Client: The surface my binder covers is a helix and nearby loops on a cyclase/dehydrase from Acidimicrobiales.

The target sequence is: MITIERRLDVPHPPQQVWDRLADFEAISAWADNVDHSCLLHPGGEVSPVGVGATRRVQVGRRTLVERVVVWDEPQRLAYQIEGLPPVVTSLQNEWRLQSVAAGAGGAGAGGAGAHHTRVTLATTVECGPRPPQKLVARLIARRMAGDSDTMLSGLAHSMKESSHA

The starting minibinder is: SALDYLERLARTRSIDSPLNAALILVAFEEIGDEPLSPRLIRILKRVADVLESDEEFDSDDEEDRELMREFRRRIRRAERRARR

Predicted complex (target, then binder):
Amino acid sequence: MITIERRLDVPHPPQQVWDRLADFEAISAWADNVDHSCLLHPGGEVSPVGVGATRRVQVGRRTLVERVVVWDEPQRLAYQIEGLPPVVTSLQNEWRLQSVAAGAGGAGAGGAGAHHTRVTLATTVECGPRPPQKLVARLIARRMAGDSDTMLSGLAHSMKESSHA
Amino acid sequence: SALDYLERLARTRSIDSPLNAALILVAFEEIGDEPLSPRLIRILKRVADVLESDEEFDSDDEEDRELMREFRRRIRRAERRARR
């Protein structure tokens, strides 16, 4: 098992970031690596979105099915990813949202409305306990980390444009 | 059998794909003491080359190098068994 994380700070409160992530079927609208996406299953009867919510996403020639396993609004969203070659026994993405002070790296105005979120995307890959399986997991995790950078950038850009609308 | 599965992957999958190379590598893990054909040994060596050439393989990372060395050692052991 290997986990690789990527982070990006955005000038928006965690709830605004959460609302974008929580629109689970709409990932193709902001993730440049996702060509198409749609909702397969809304989750539970009480909530149309939440644990058990399932989406289909198209990434290049690969069709993936992503099922929510953690829905901790507005802090954590995690989903299990299926549709990978059998060598991958488990693949999970977890989004974590942490409120941070504006201007954390310098002198910021810090007014009442100044909110930033540290967005973390953690990818966990498992291919098995044997040395060749560990090597494969490391290679896949590094490739997925490149996709994570794309997804984080797309999220940030999409939120800028929504702010102007 | 494990050997039959490995032979089928080696015959039917292009090993220029890192994911196909990974499938063959993992299938090889299930092989016991059975002697492998010279052709299959050549394919396993090619799989090691494909994985080591992958852009995500970090030749400066000690763990990546150690894992690759272990895979190549297993191929050499299988090659020695095939010659006996």

What is that surface like?

Consultant: It is a hydrophobic patch with a positively charged rim. Pro85, Val87, Pro131, Pro132, Leu135, Val136 and Leu139 offer nonpolar surface, bordered by Arg130, Lys134, Arg138, Arg142 and Arg143. The binder has 84 residues, so higher numbers always belong to the target, and every mutation is in the binder. All structures and binding outcomes here are computed predictions, with nothing measured experimentally.

Client: The first mutant has tryptophan in place of both Ala22 and Phe57. How does it fare?

Consultant: Ala22, in helix 2, rests against Val136, and the loop residue Phe57 against Leu135 and Leu139. The mutant is far inferior to the start by the score. No reliable bound arrangement emerges. Crowding is plausible, though either tryptophan could be responsible.

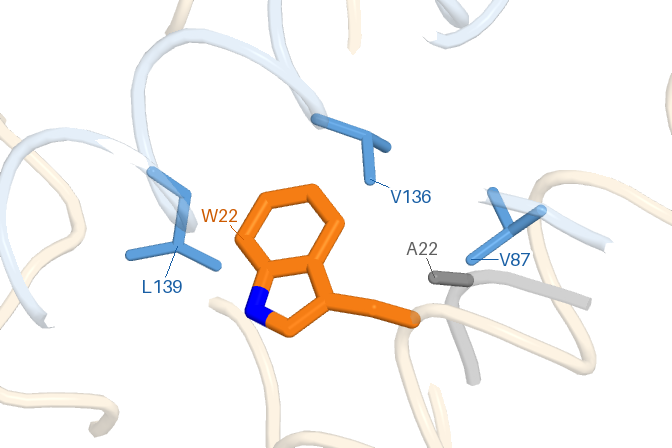
Tryptophan in place of Ala22 near Val87, Val136 and Leu139, with the old side chain gray, the new one orange and target residues blue. Each close-up shows one of several predicted models, with close polar atoms joined by dashes; a bond that most other predictions lack is treated as absent in the text.

Client: What about tyrosine in place of Glu63 and leucine in place of Arg74?

Consultant: Both lie in helix 4, where Glu63 forms a salt bridge with Arg138 and Arg74 has no lasting target contact. By the score, it is about level with the start. Tyr63 touches Arg138 without the charge pairing, while Leu74 reaches Pro132, so loss and gain may cancel.

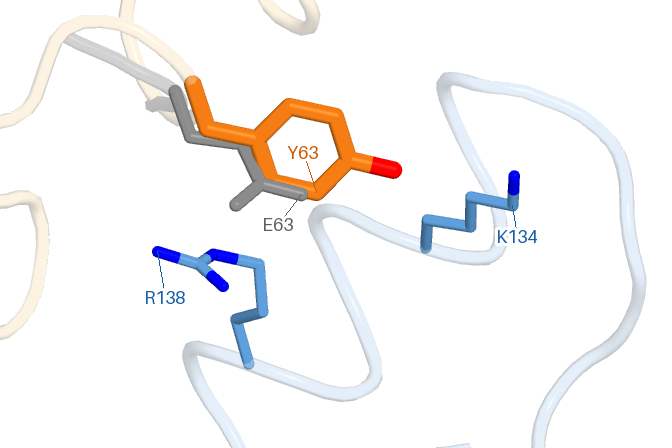
Tyrosine in place of Glu63, with target Lys134 and Arg138.

Client: And phenylalanine in place of Leu23, with aspartate in place of Glu29?

Consultant: In helix 2, Leu23 meets Val87, while Glu29 touches Pro132 and Arg130, with a backbone hydrogen bond to the latter. The score is essentially unchanged, so the start stays. Phe23 adds Pro85, and Asp29 trades the hydrogen bond for a salt bridge to Arg130, apparently an even exchange overall.

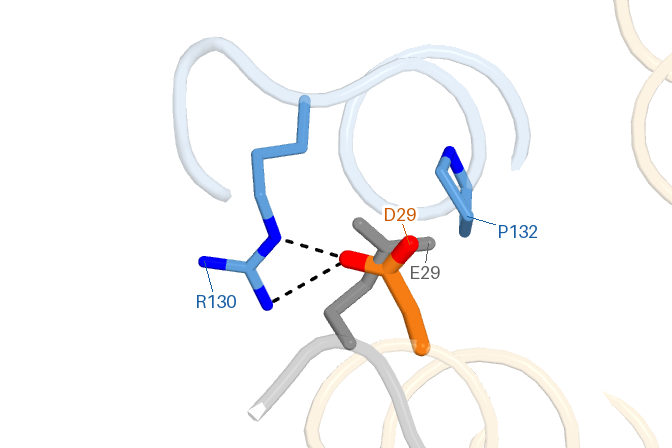
Aspartate in place of Glu29, with target Arg130 and Pro132.

Client: Suppose phenylalanine goes in place of Ala22 and tryptophan in place of Glu63?

Consultant: Those residues contact Val136 and Arg138, respectively. By the score, this mutant is far inferior. It cannot be placed on the target with any certainty. Since position 63 accepts tyrosine in another mutant, bulk at 22 is the likelier problem.

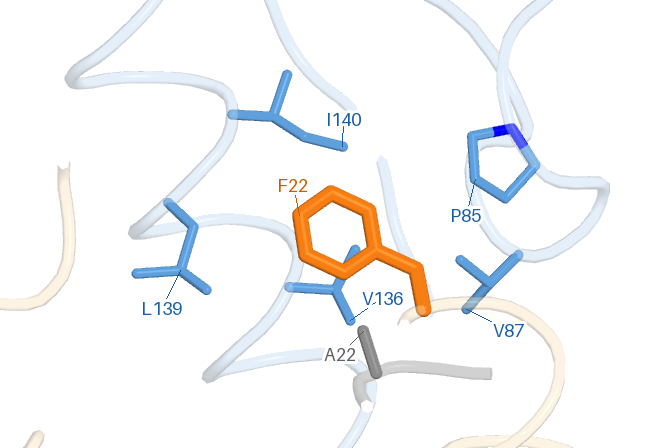
Phenylalanine in place of Ala22, with target Val87, Val136 and Ile140.

Client: What of phenylalanine in place of Glu29 and isoleucine in place of Leu51?

Consultant: Glu29 lies against Arg130 and Pro132, and Leu51, in helix 3, grazes Leu139. The pair is superior by the score and becomes the running best. Phe29 gives up Arg130 but stays on Pro132, Ile51 brushes Leu135, and Leu19 gains Ile140. Aromatic rings often stack well on proline, which may explain the gain, though neither mutation is tested alone.

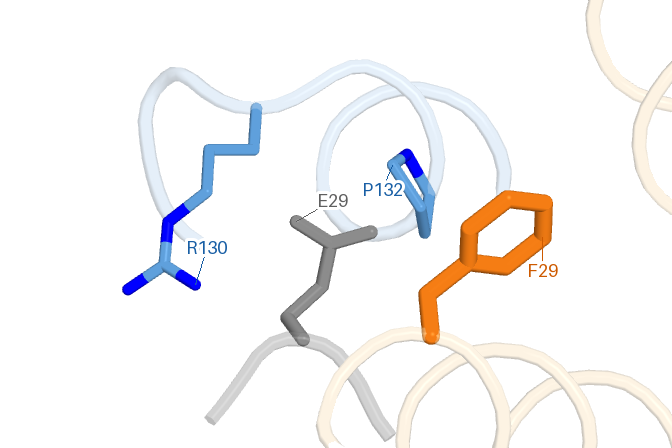
Phenylalanine in place of Glu29, with target Arg130 and Pro132.

Client: Next, tyrosine in place of Leu19 and leucine in place of Ile51?

Consultant: Leu19, in helix 2, contacts Ile140, and Ile51 only just reaches Leu135. This mutant ranks as superior by the score, so the running best now carries Tyr19, Phe29 and the original Leu51. Tyr19 spans Ile140 and Arg143, Leu51 settles on Leu135, and Tyr5 picks up Pro86. A broader ring and a better-fitting branch could both contribute.

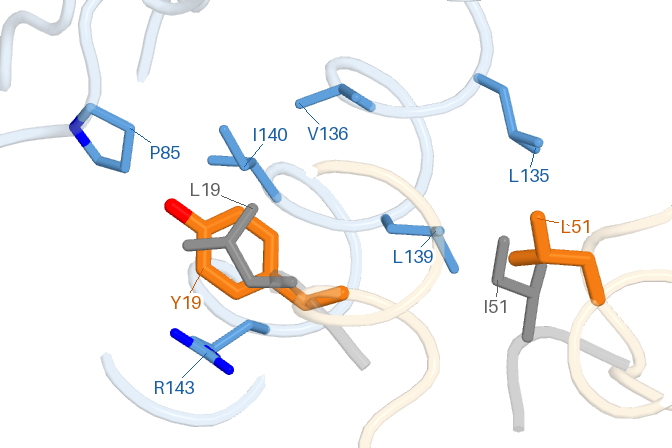
Tyrosine in place of Leu19 and leucine in place of Ile51, with target Leu135, Ile140 and Arg143.

Client: How about methionine in place of Arg13 and asparagine in place of Leu51?

Consultant: Arg13, in a loop, skims Pro85, while Leu51 sits on Leu135. The result is inferior to the running best by the score. Met13 makes no stable contact. Asn51 still meets Leu135, but a polar amide is probably a poor partner for that hydrocarbon.

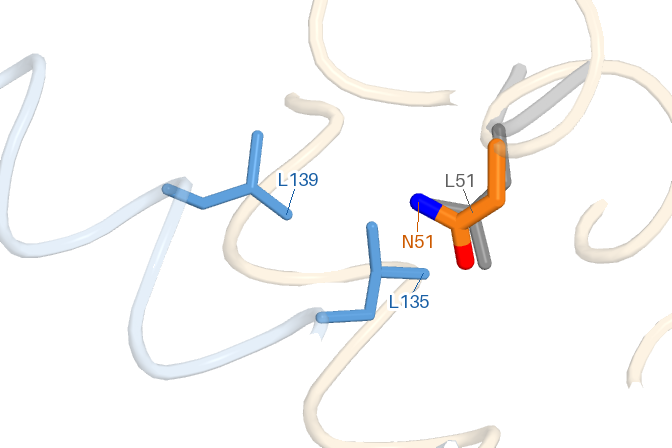
Asparagine in place of Leu51, with target Leu135 and Leu139.

Client: And glutamate in place of Tyr19, with serine in place of Phe29?

Consultant: Tyr19 covers Ile140 and Arg143, and Phe29 covers Pro132. By the score, the mutant is inferior. The binder shifts and Glu19 finds no steady partner, although Ser29 touches Pro132 and makes a backbone hydrogen bond with Arg130. Losing both rings presumably leaves less nonpolar surface buried.

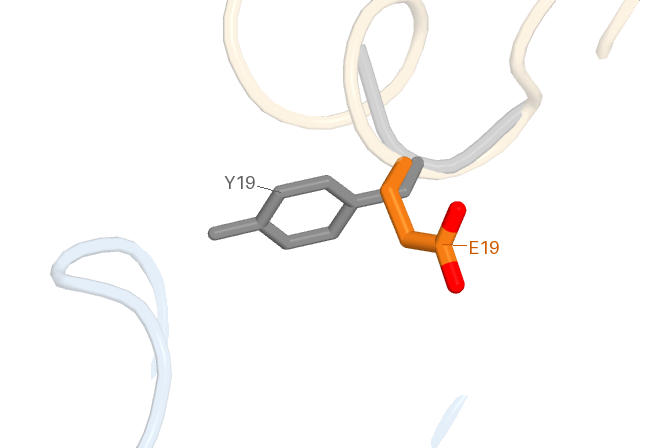
Glutamate in place of Tyr19, with the old binder overlaid on the new pose.

Client: What happens with phenylalanine in place of both Leu23 and Asp64?

Consultant: Leu23 now touches Pro85, and Asp64, in helix 4, pairs with Arg138. The score is comparable, and neither mutation is kept. Phe23 reaches Pro85, Val87, Val136 and Ile140, while Phe64 lies against Lys134, Leu135 and Arg138. Tyr19 loses Ile140 and Tyr5 loses Pro86, so the new packing may merely replace the old.

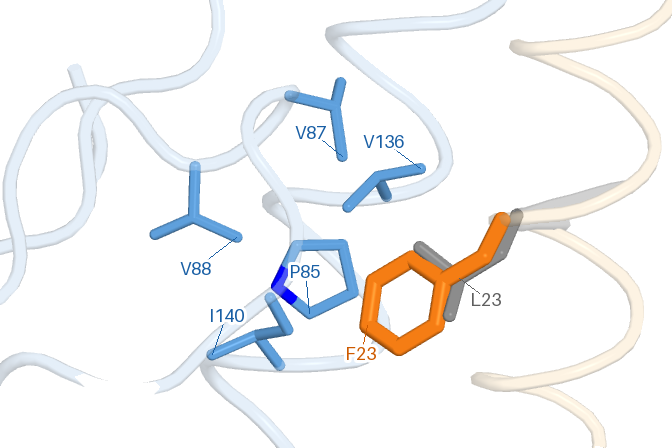
Phenylalanine in place of Leu23, with target Pro85, Val87, Val136 and Ile140.

Client: Then aspartate in place of Tyr19 and tryptophan in place of Ala22?

Consultant: Tyr19 lies on Ile140 and Arg143, and Ala22 on Val136. This one is far inferior by the score. There is no trustworthy complex to inspect, but a charge beside hydrophobic residues and a large ring in a small space could each be disruptive.

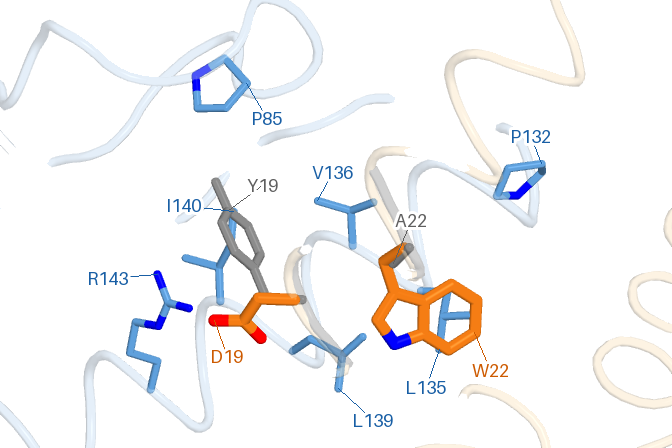
Aspartate in place of Tyr19 and tryptophan in place of Ala22, overlaid on the earlier pose near target Val136, Ile140 and Arg143.

Client: What about alanine in place of Glu63 and proline in place of Leu67?

Consultant: Both helix 4 residues touch Pro131; Glu63 also pairs with Lys134, and Leu67 meets Pro132. The mutant comes out inferior by the score. The binder repositions, with Pro67 on Pro131 and Leu135 and a backbone hydrogen bond between Ala63 and Arg138. Proline may distort the helix, and the lost salt bridge may also count.

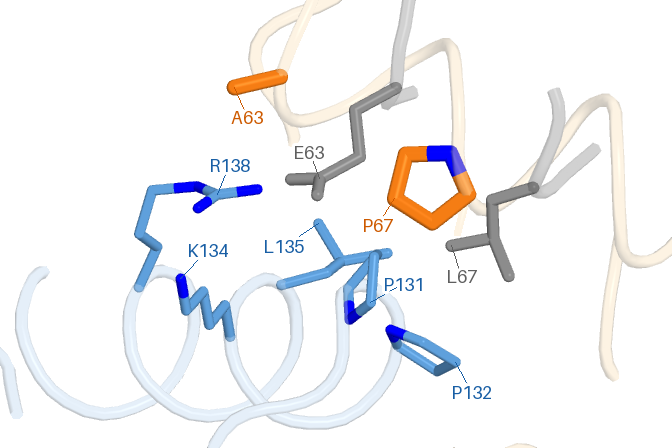
Proline in place of Leu67 and alanine in place of Glu63, with target Pro131, Lys134, Leu135 and Arg138.

Client: And isoleucine in place of Ala22, with glutamine in place of Glu55?

Consultant: Ala22 contacts Val136, while the loop residue Glu55 scarcely reaches Arg142. By the score, this is inferior by a wide margin. Ile22 touches Val136 and Ile140, Gln55 has no regular partner, and the binder moves, parting Tyr5 from Pro86 and Val26 from Pro132. Even moderate bulk at 22 may push helix 2 out of position.

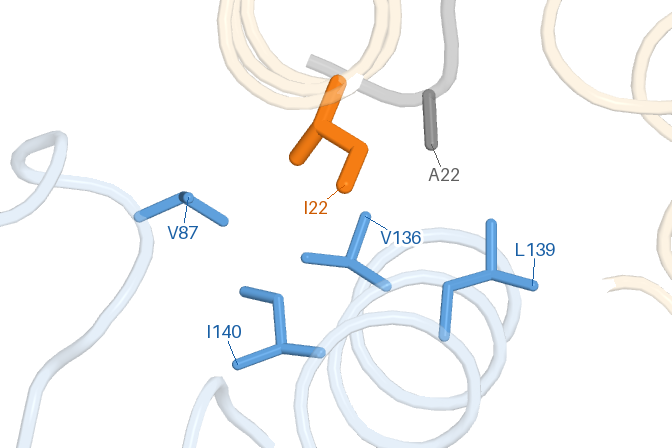
Isoleucine in place of Ala22, with target Val136 and Ile140.

Client: How do aspartate in place of Glu30 and isoleucine in place of Glu56 compare?

Consultant: Glu30, in helix 2, pairs with Arg130. Glu56, in the loop, pairs with Arg138 and leans on Leu139. The mutant is superior by the score, and both mutations join the running best. Asp30 keeps its salt bridge, while Ile56 nestles against Leu135, Arg138 and Leu139, with a backbone hydrogen bond to Arg138. A nonpolar side chain probably suits those leucines, though Asp30 may share the credit.

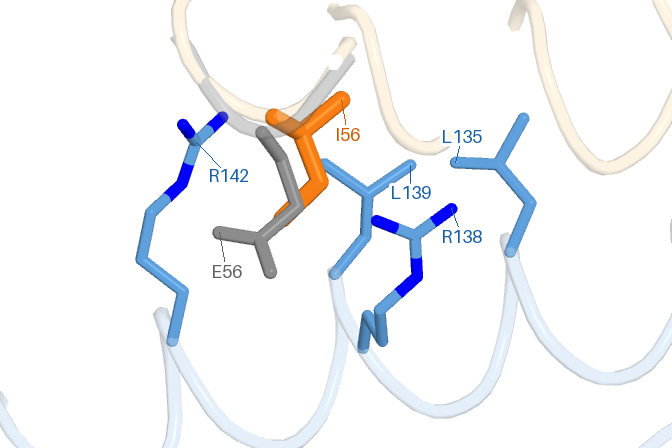
Isoleucine in place of Glu56, with target Leu135, Arg138 and Leu139.

Client: What of glutamate in place of Ile56 and aspartate in place of Leu67?

Consultant: Ile56 has the contacts just described, and Leu67 covers Pro131, Pro132 and Leu135. The combination is far inferior by the score. In a shifted complex, Glu56 lies along Leu139, Arg142 and Arg143, and Asp67 pairs with Arg138. That salt bridge seems a poor substitute for hydrophobic cover around Leu135.

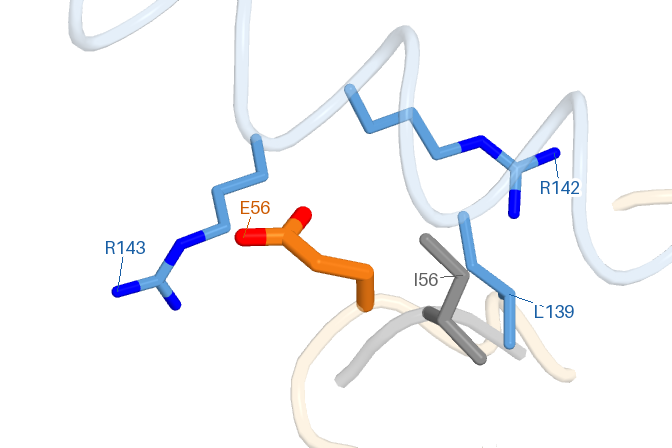
Glutamate in place of Ile56, with the old binder overlaid on the new pose near target Leu139, Arg142 and Arg143.

Client: And leucine in place of Tyr5, with glutamate in place of Ile56?

Consultant: Tyr5, in helix 1, rests on Pro86, and Ile56 on Leu135, Arg138 and Leu139. By the score, it is far inferior. Leu5 loses steady contact, and Glu56 pairs with Arg138 but leaves Leu135. Giving up packing at separate sites may compound the cost.

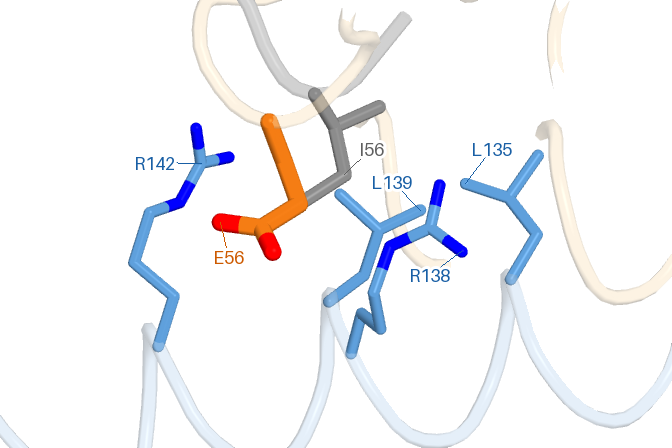
Glutamate in place of Ile56, with target Leu135, Arg138 and Leu139.

Client: Suppose leucine goes in place of Phe29, again with glutamate in place of Ile56?

Consultant: Phe29 sits on Pro132, and Ile56 spans Leu135, Arg138 and Leu139. This mutant is inferior by the score. Leu29 retains Pro132, while Glu56 engages Arg138, Leu139 and Arg142 but misses Leu135. The milder drop suggests that the mutations at 5 and 67 carry costs of their own.

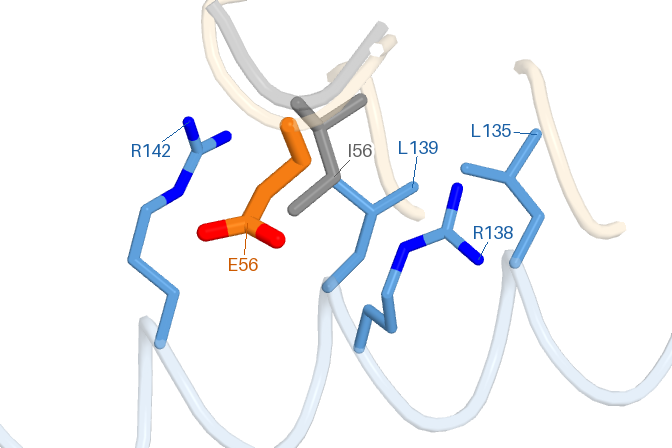
Glutamate in place of Ile56, with target Leu135, Arg138, Leu139 and Arg142.

Client: What about asparagine in place of Glu55 and valine in place of Leu67?

Consultant: Glu55 grazes Arg142, and Leu67 covers Pro131, Pro132 and Leu135. The outcome is far inferior by the score. Both replacements keep those partners, so their own contacts do not explain it. Elsewhere, Leu51 loses Leu135 and Asp54 its salt bridge to Arg142, perhaps because valine, shorter and less suited to helices, alters the fit.

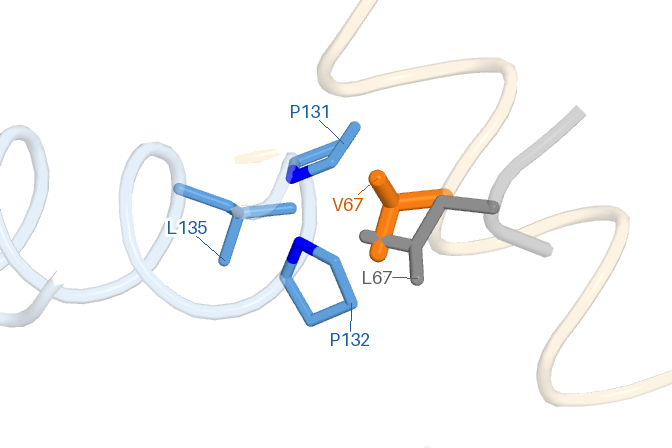
Valine in place of Leu67, with target Pro131, Pro132 and Leu135.

Client: And glutamine in place of Tyr19, with arginine in place of Asp54?

Consultant: Tyr19 touches Ile140, and Asp54, in the loop, pairs with Arg142. By the score, the mutant is greatly inferior. Gln19 hydrogen-bonds to the Leu139 backbone and touches Arg143 but leaves Ile140, while Arg54 finds no lasting partner. Lost packing and repulsion from the positive rim are both plausible causes.

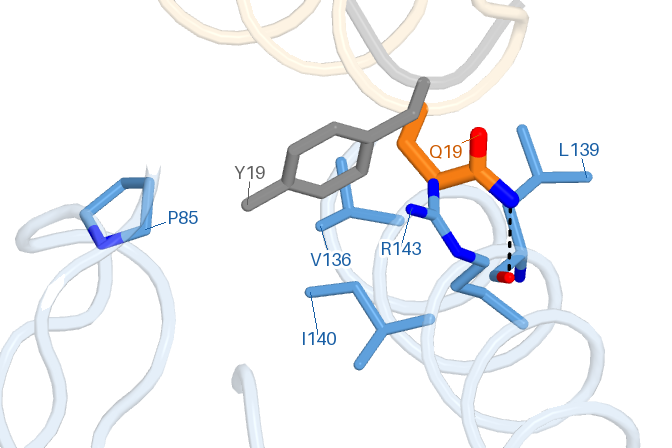
Glutamine in place of Tyr19, with target Leu139, Ile140 and Arg143.

Client: Which design is best overall?

Consultant: The one carrying Tyr19, Phe29, Asp30 and Ile56. It is far superior to the start by the score, with a confidently predicted interface.

Its sequence is: SALDYLERLARTRSIDSPYNAALILVAFFDIGDEPLSPRLIRILKRVADVLESDEIFDSDDEEDRELMREFRRRIRRAERRARR

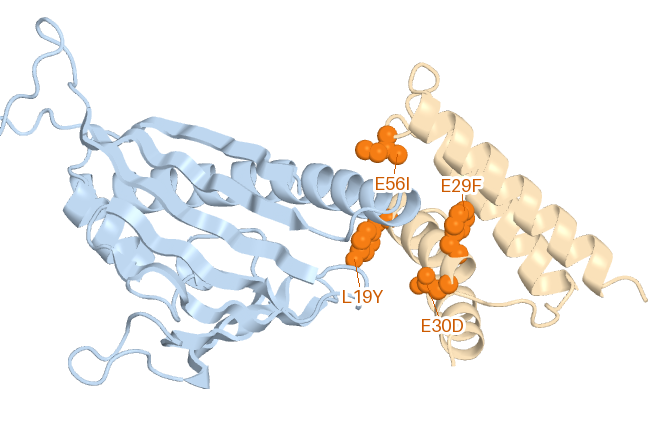
The whole final complex, with the target pale blue, the binder pale orange and side chains that differ from the start as orange spheres.

Client: So what does this target want from a binder?

Consultant: The predictions favor a hydrophobic center with acidic edges, though paired mutations make each position's role an inference. They favor aromatic rings at binder positions 5, 19 and 29, against Pro86, Ile140 and Pro132, and aliphatic Leu51, Ile56 and Leu67 around Leu135. Leu23 and Val26 cover Pro85 and Val87, while position 22 does best as a small alanine against Val136. At the rim, Asp30, Asp54, Glu63 and Asp64 pair with Arg130, Arg142, Lys134 and Arg138, respectively, although mutants with aromatics at 63 or 64 hold level. The predictions argue against bulk at 22, acidic or amide side chains at 19, asparagine at 51, glutamate at 56, positive charge at 54, and proline, aspartate or valine at 67.